Antibody edits against a MafI family immunity protein

The starting design was an antibody Fv that sat across helices and adjoining loops of its target, a MafI family immunity protein. Every structure and outcome here was computed, and nothing rests on a binding measurement.

Target sequence: MREALETGLDEQLSCLLRVGADIQAVRDVLVAYRDKGFCAEAVYKHLASLRPGASEELEDRILEAMDIASGFCSAGSRVWDVVQ

Starting design: VH: EVQLLESGGGLVQPGGSLRLSCAASGFTFSDHNMSWVRQAPGKGLEWVSSIKYDGSEIYYADSVKGRFTISRDNSKNTLYLQMNSLRAEDTAVYYCARGNVNDPDVLGPLLVWGQGTTVTVSS VL: QAVLTQPASLSASPGASASLTCTLRSGLRVRSYYIYWYQQKPGSPPQYLLRYHSDRVKQQGSGVPSRFSGSKDASANAGILLISGLQSEDEADYYCMIAHDDANVFGGGTKLTVL

Binder residues are labelled heavy or light and numbered sequentially along each chain, not by an antibody scheme. The light chain faced an acidic helical stretch of the target carrying E56, D60, E64 and D67. Heavy CDR-H2 met target E41, while CDR-H3 lay against target Y44, F72 and V82.

1. The first mutant combined light R31Y and S54T. The arginine, in CDR-L1, had formed salt bridges with target E56 and D60, and the serine, in CDR-L2, had hydrogen-bonded to that same aspartate. Basically, the pair pushed predicted binding far downward. No reliable binding position emerged. Lost charge pairing was a plausible cause, though the edits were not separated.

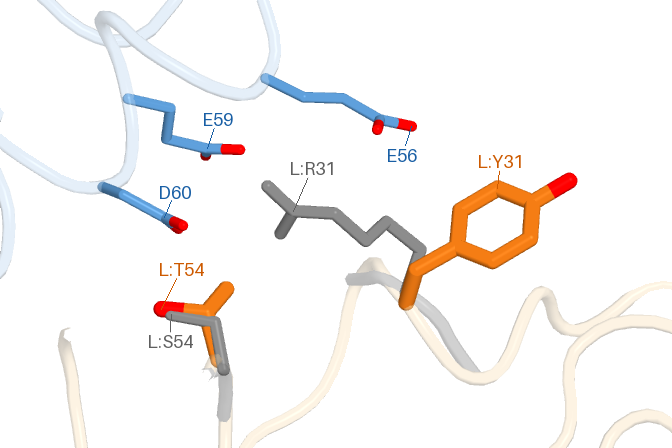
Light R31Y and S54T are overlaid on the earlier pose near target E56, E59 and D60, with old side chains gray, new ones orange and target residues blue. Each close-up shows one of several predicted models, with close polar atoms joined by dashes; the text follows the consensus of the predictions, so the two can differ.

2. Light R56Y and V57L changed neighbours in CDR-L2. The arginine had paired with target E64 and touched D60 and R61, while the valine had rested against target D60 and L63. On evaluation, this mutant was predicted to bind far more weakly than the reference, meaning the best design so far. It could not be placed with confidence, and either the lost charge or the added bulk might have been responsible.

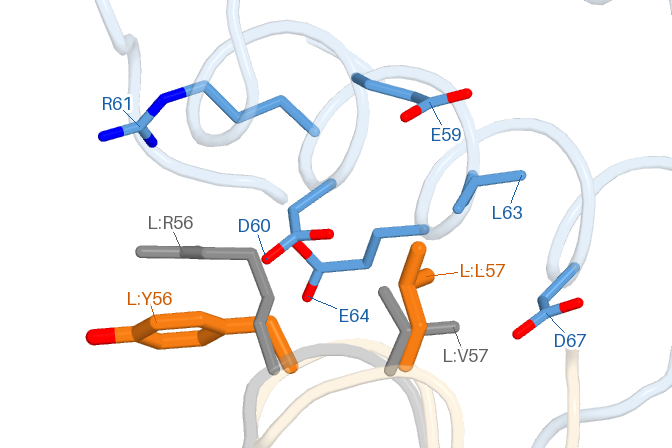
Light R56Y and V57L are overlaid on the earlier pose near target D60, R61, L63 and E64.

3. Heavy N100F replaced a CDR-H3 asparagine that had hydrogen-bonded to the backbone of target S70 and touched F72. Of the two, reference and mutant, the better predicted binder was the mutant, which became the new reference. The ring lay against target G71 and F72. Covering this loop probably outweighed the loss of both the backbone bond and the hydrogen bond from light Q59 to target D67.

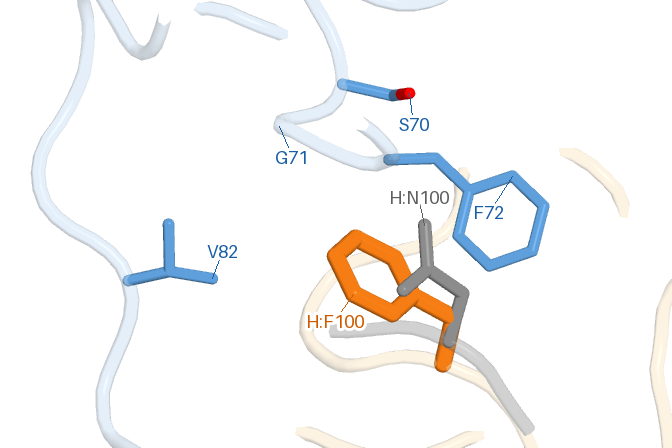
Heavy N100F is shown with target S70, G71, F72 and V82.

4. Heavy V101L and P109L altered CDR-H3 residues that had touched target V82 and F72, respectively. Together they moved predicted binding downward. Heavy L101 met target V83 instead, heavy L109 stayed on target F72, and light R56 lost touch with target R61. The longer side chains may have fitted less well, but neither edit could be blamed alone.

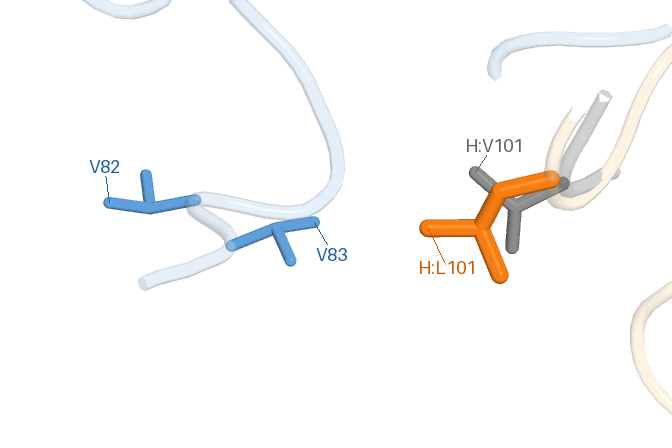
Heavy V101L is shown with target V82 and V83.

5. Heavy L111D put an aspartate in CDR-H3 where leucine had only grazed target F72. This mutant was computed to bind far more weakly than the reference, and its placement became uncertain. So light a contact did not explain the drop. Perhaps the leucine supported the loop, or a carboxylate was costly in nonpolar surroundings.

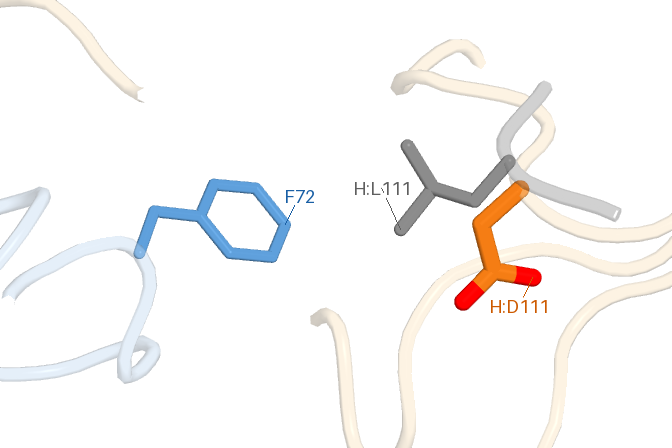
Heavy L111D is shown beside target F72.

6. Light V57F enlarged the valine nestled against target D60, L63 and E64. Between reference and mutant, the better predicted binder was the reference, by far. No dependable complex emerged, possibly because a ring was too bulky so close to the helix.

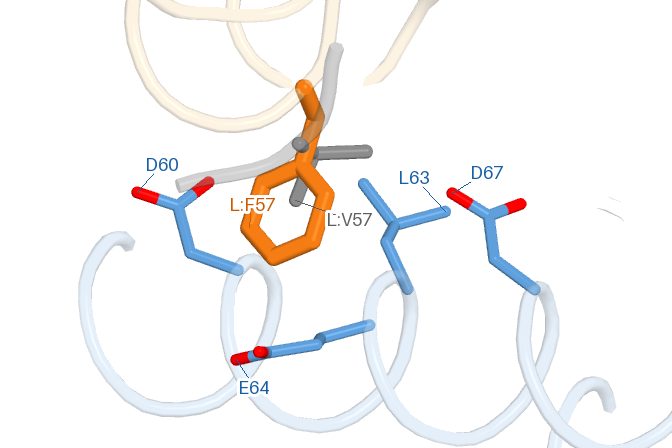
Light V57F is shown with target D60, L63, E64 and D67.

7. Light S54F removed the hydroxyl of the serine that had hydrogen-bonded to target D60. The edit drove modelled binding sharply downward and left the Fv's position unresolved. A large nonpolar ring was probably a poor neighbour for the carboxylate.

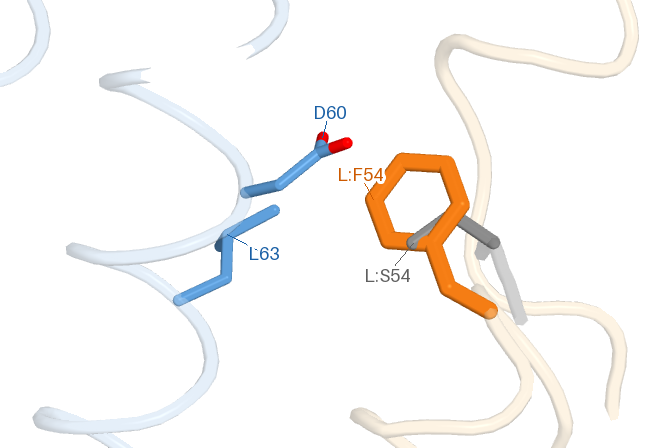
Light S54F is shown with target D60 and L63.

8. Light R31H replaced the arginine that had bridged target E56 and D60 and bonded to the E56 backbone. The mutant was expected to bind more weakly than the reference. Histidine still touched target E56 and hydrogen-bonded to E59, but the salt bridges went, as did the bond from light S54 to target D60. A shorter, mostly neutral side chain seemed an incomplete substitute among these acids.

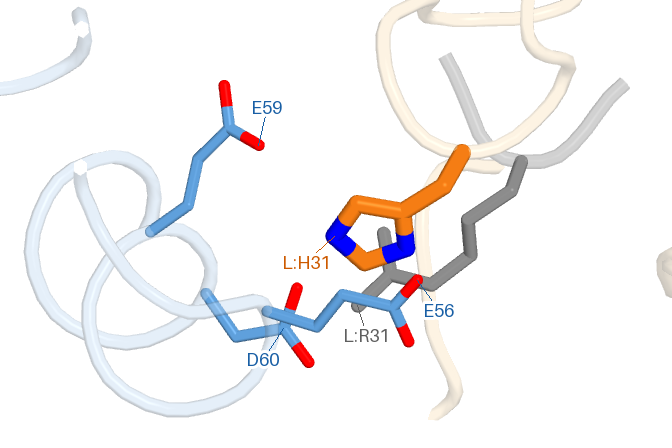
Light R31H is shown with target E56, E59 and D60.

9. Light R51T shortened a framework arginine that had formed a salt bridge with target D67 and leaned against F72. Of the two designs, the reference was much the better predicted binder. The mutant had no trustworthy placement, and threonine presumably lacked the charge and reach for those jobs.

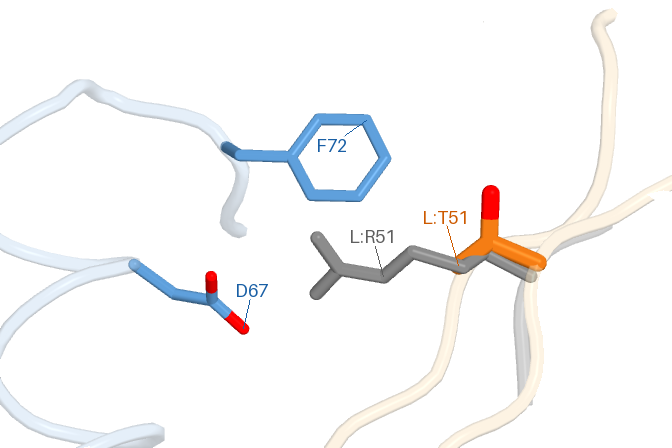
Light R51T is shown with target D67 and F72.

10. Light R56Y now came alone, replacing the arginine that lay along target D60 and R61 and paired with E64. It pushed predicted binding steeply downward, with no well-defined complex. Losing the salt bridge was the likely cost, and this edit could have sufficed for the drop in mutant 2.

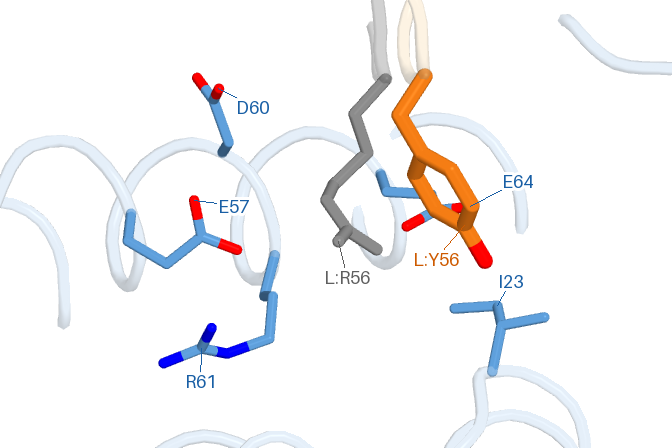
Light R56Y is overlaid on the earlier pose near target D60, R61 and E64.

11. Heavy K52F replaced a CDR-H2 lysine that had paired with target E41 while sitting near the like-charged target K45. This mutant was modelled as binding more weakly than the reference. The ring touched target E41, and heavy P104 reached target S70. However, heavy D105 lost its hydrogen bond to target Y44, and light R56 left target R61. The salt bridge was apparently worth more than relief from the nearby repulsion.

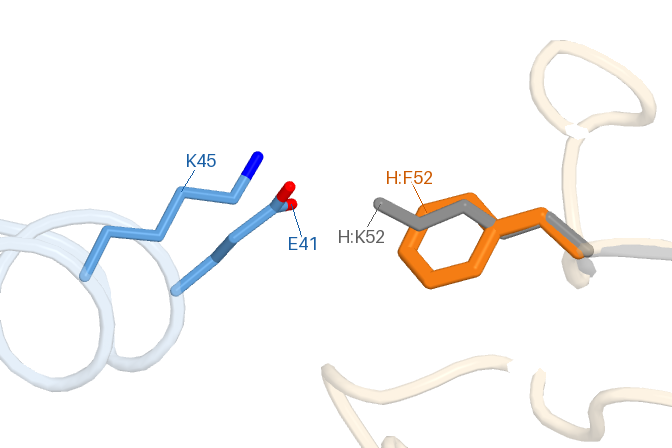
Heavy K52F is shown with target E41 and K45.

12. Heavy F100G removed the ring covering target G71 and F72. Of reference and mutant, the stronger predicted binder was the reference. Glycine made no lasting contact with the target, supporting the idea that the ring's packing mattered, although extra loop flexibility may also have hurt.

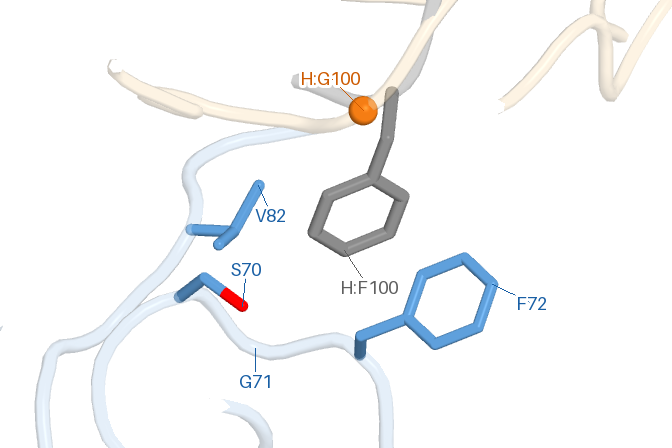
Heavy F100G is shown with target S70, G71, F72 and V82.

13. Light R51F put a ring in place of the arginine that engaged target D67 and F72. It sent computed binding far downward, and no convincing arrangement was found. Taken with the threonine mutant, this suggested that bulk could not stand in for the charge opposite target D67.

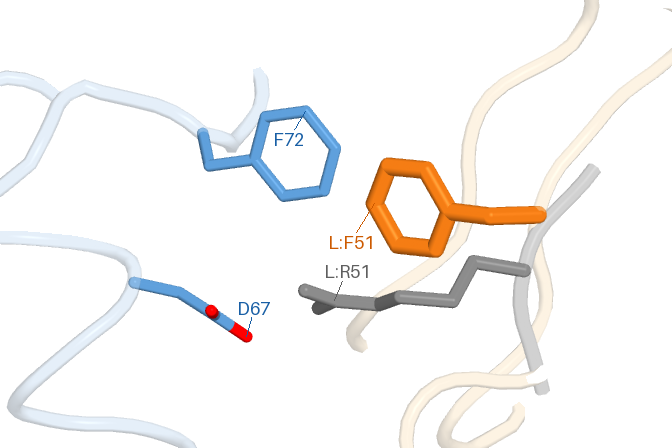
Light R51F is shown with target D67 and F72.

14. Heavy D103F and P109I came together in CDR-H3. The aspartate had held no consistent target contact, and the proline had touched target F72. This mutant was predicted to bind far more strongly than the reference and took its place, carrying heavy N100F along. Heavy F103 lay against target Y44, S70 and F72, heavy I109 kept the contact with target F72, and light Q59 regained its bond to target D67. Trading an unengaged charge for aromatic packing was an attractive explanation, but neither edit was tested alone.

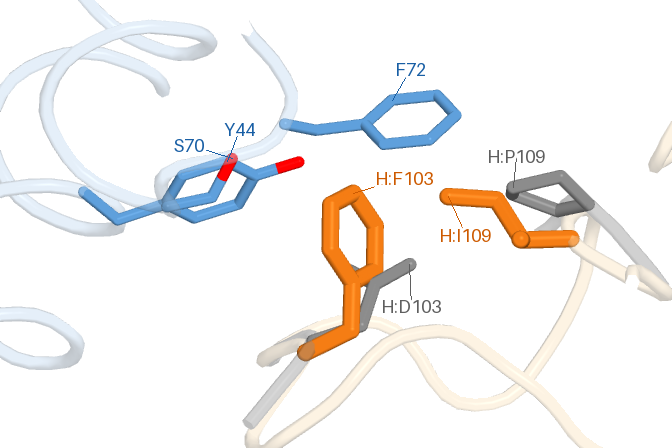
Heavy D103F and P109I are shown with target Y44, S70 and F72.

15. Heavy I109K put a charge where isoleucine had rested against target F72. Of the two, the better predicted binder was the reference. Lysine still touched target F72, but heavy F103 no longer did, and light Q59 lost its bond to target D67. The charge probably unsettled the nonpolar cluster.

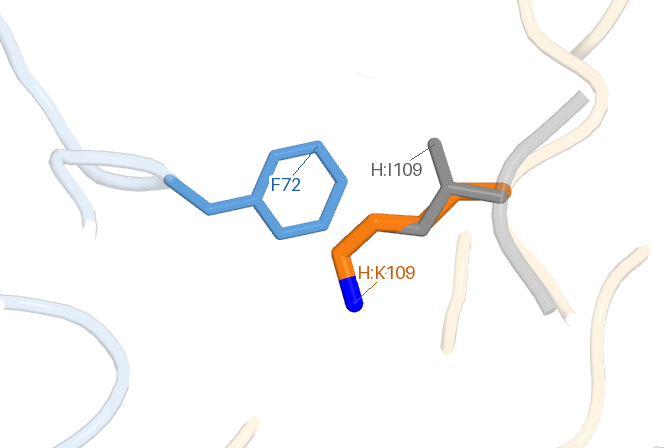
Heavy I109K is shown beside target F72.

16. Heavy P104I replaced the CDR-H3 proline lying against target E41 and Y44. The edit moved expected binding downward. Isoleucine touched target Y44 and S70, and heavy F103 shifted from target F72 to A40 and E41. Heavy K52 and Y53 lost their polar links to target E41, although light H53 gained a hydrogen bond to target D60. Proline's rigidity had probably kept the loop in register.

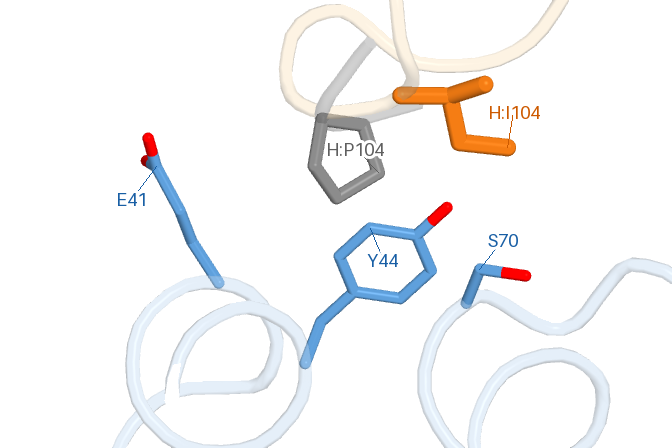
Heavy P104I is shown with target E41, Y44 and S70.

17. Light H53F exchanged a CDR-L2 histidine that had touched target L63. This mutant was predicted to bind about as strongly as the reference, which was kept. Phenylalanine met target E59 as well as L63, while heavy F103 lost contact with target Y44, so gain and loss may have cancelled.

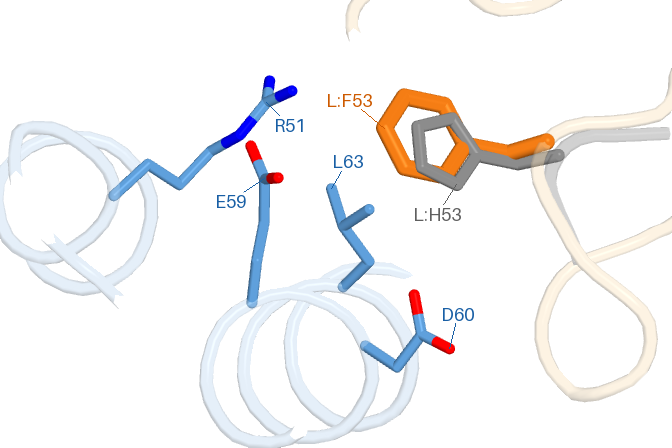
Light H53F is shown with target E59, D60 and L63.

The best design overall was mutant 14, carrying heavy N100F, D103F and P109I with an unchanged light chain. It was predicted to bind far better than the start, and its interface was modelled with confidence.

Final design: VH: EVQLLESGGGLVQPGGSLRLSCAASGFTFSDHNMSWVRQAPGKGLEWVSSIKYDGSEIYYADSVKGRFTISRDNSKNTLYLQMNSLRAEDTAVYYCARGFVNFPDVLGILLVWGQGTTVTVSS VL: QAVLTQPASLSASPGASASLTCTLRSGLRVRSYYIYWYQQKPGSPPQYLLRYHSDRVKQQGSGVPSRFSGSKDASANAGILLISGLQSEDEADYYCMIAHDDANVFGGGTKLTVL

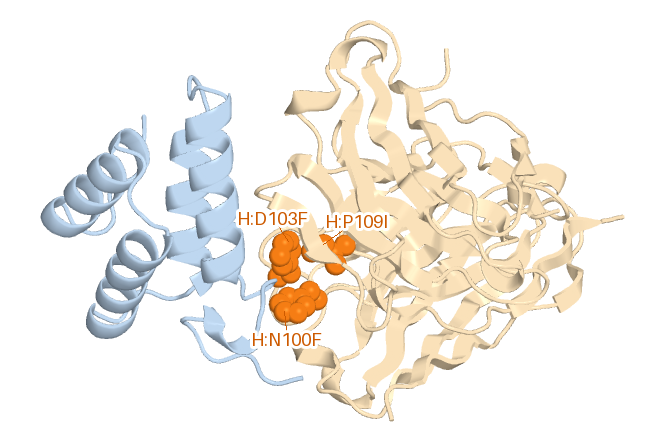
The final complex is shown with the target pale blue, the binder pale orange and the side chains that differ from the start as orange spheres.

The predictions favored nonpolar packing around target Y44, G71 and F72, supplied by aromatic heavy F100 and by heavy F103 together with I109. They also favored keeping proline at heavy 104 and lysine at heavy 52, which held target E41 alongside heavy Y53. Along the acidic helix they favored arginines: light R31 for target E56 and D60, light R56 for target E64, and light R51 for target D67. Small side chains suited light 54 and 57, while light 53 accepted histidine or phenylalanine. The changes to avoid were removing those salt bridges, crowding light 54 or 57 with a ring, stripping the side chain from heavy 100, and bringing charge beside target F72 at heavy 109 or 111.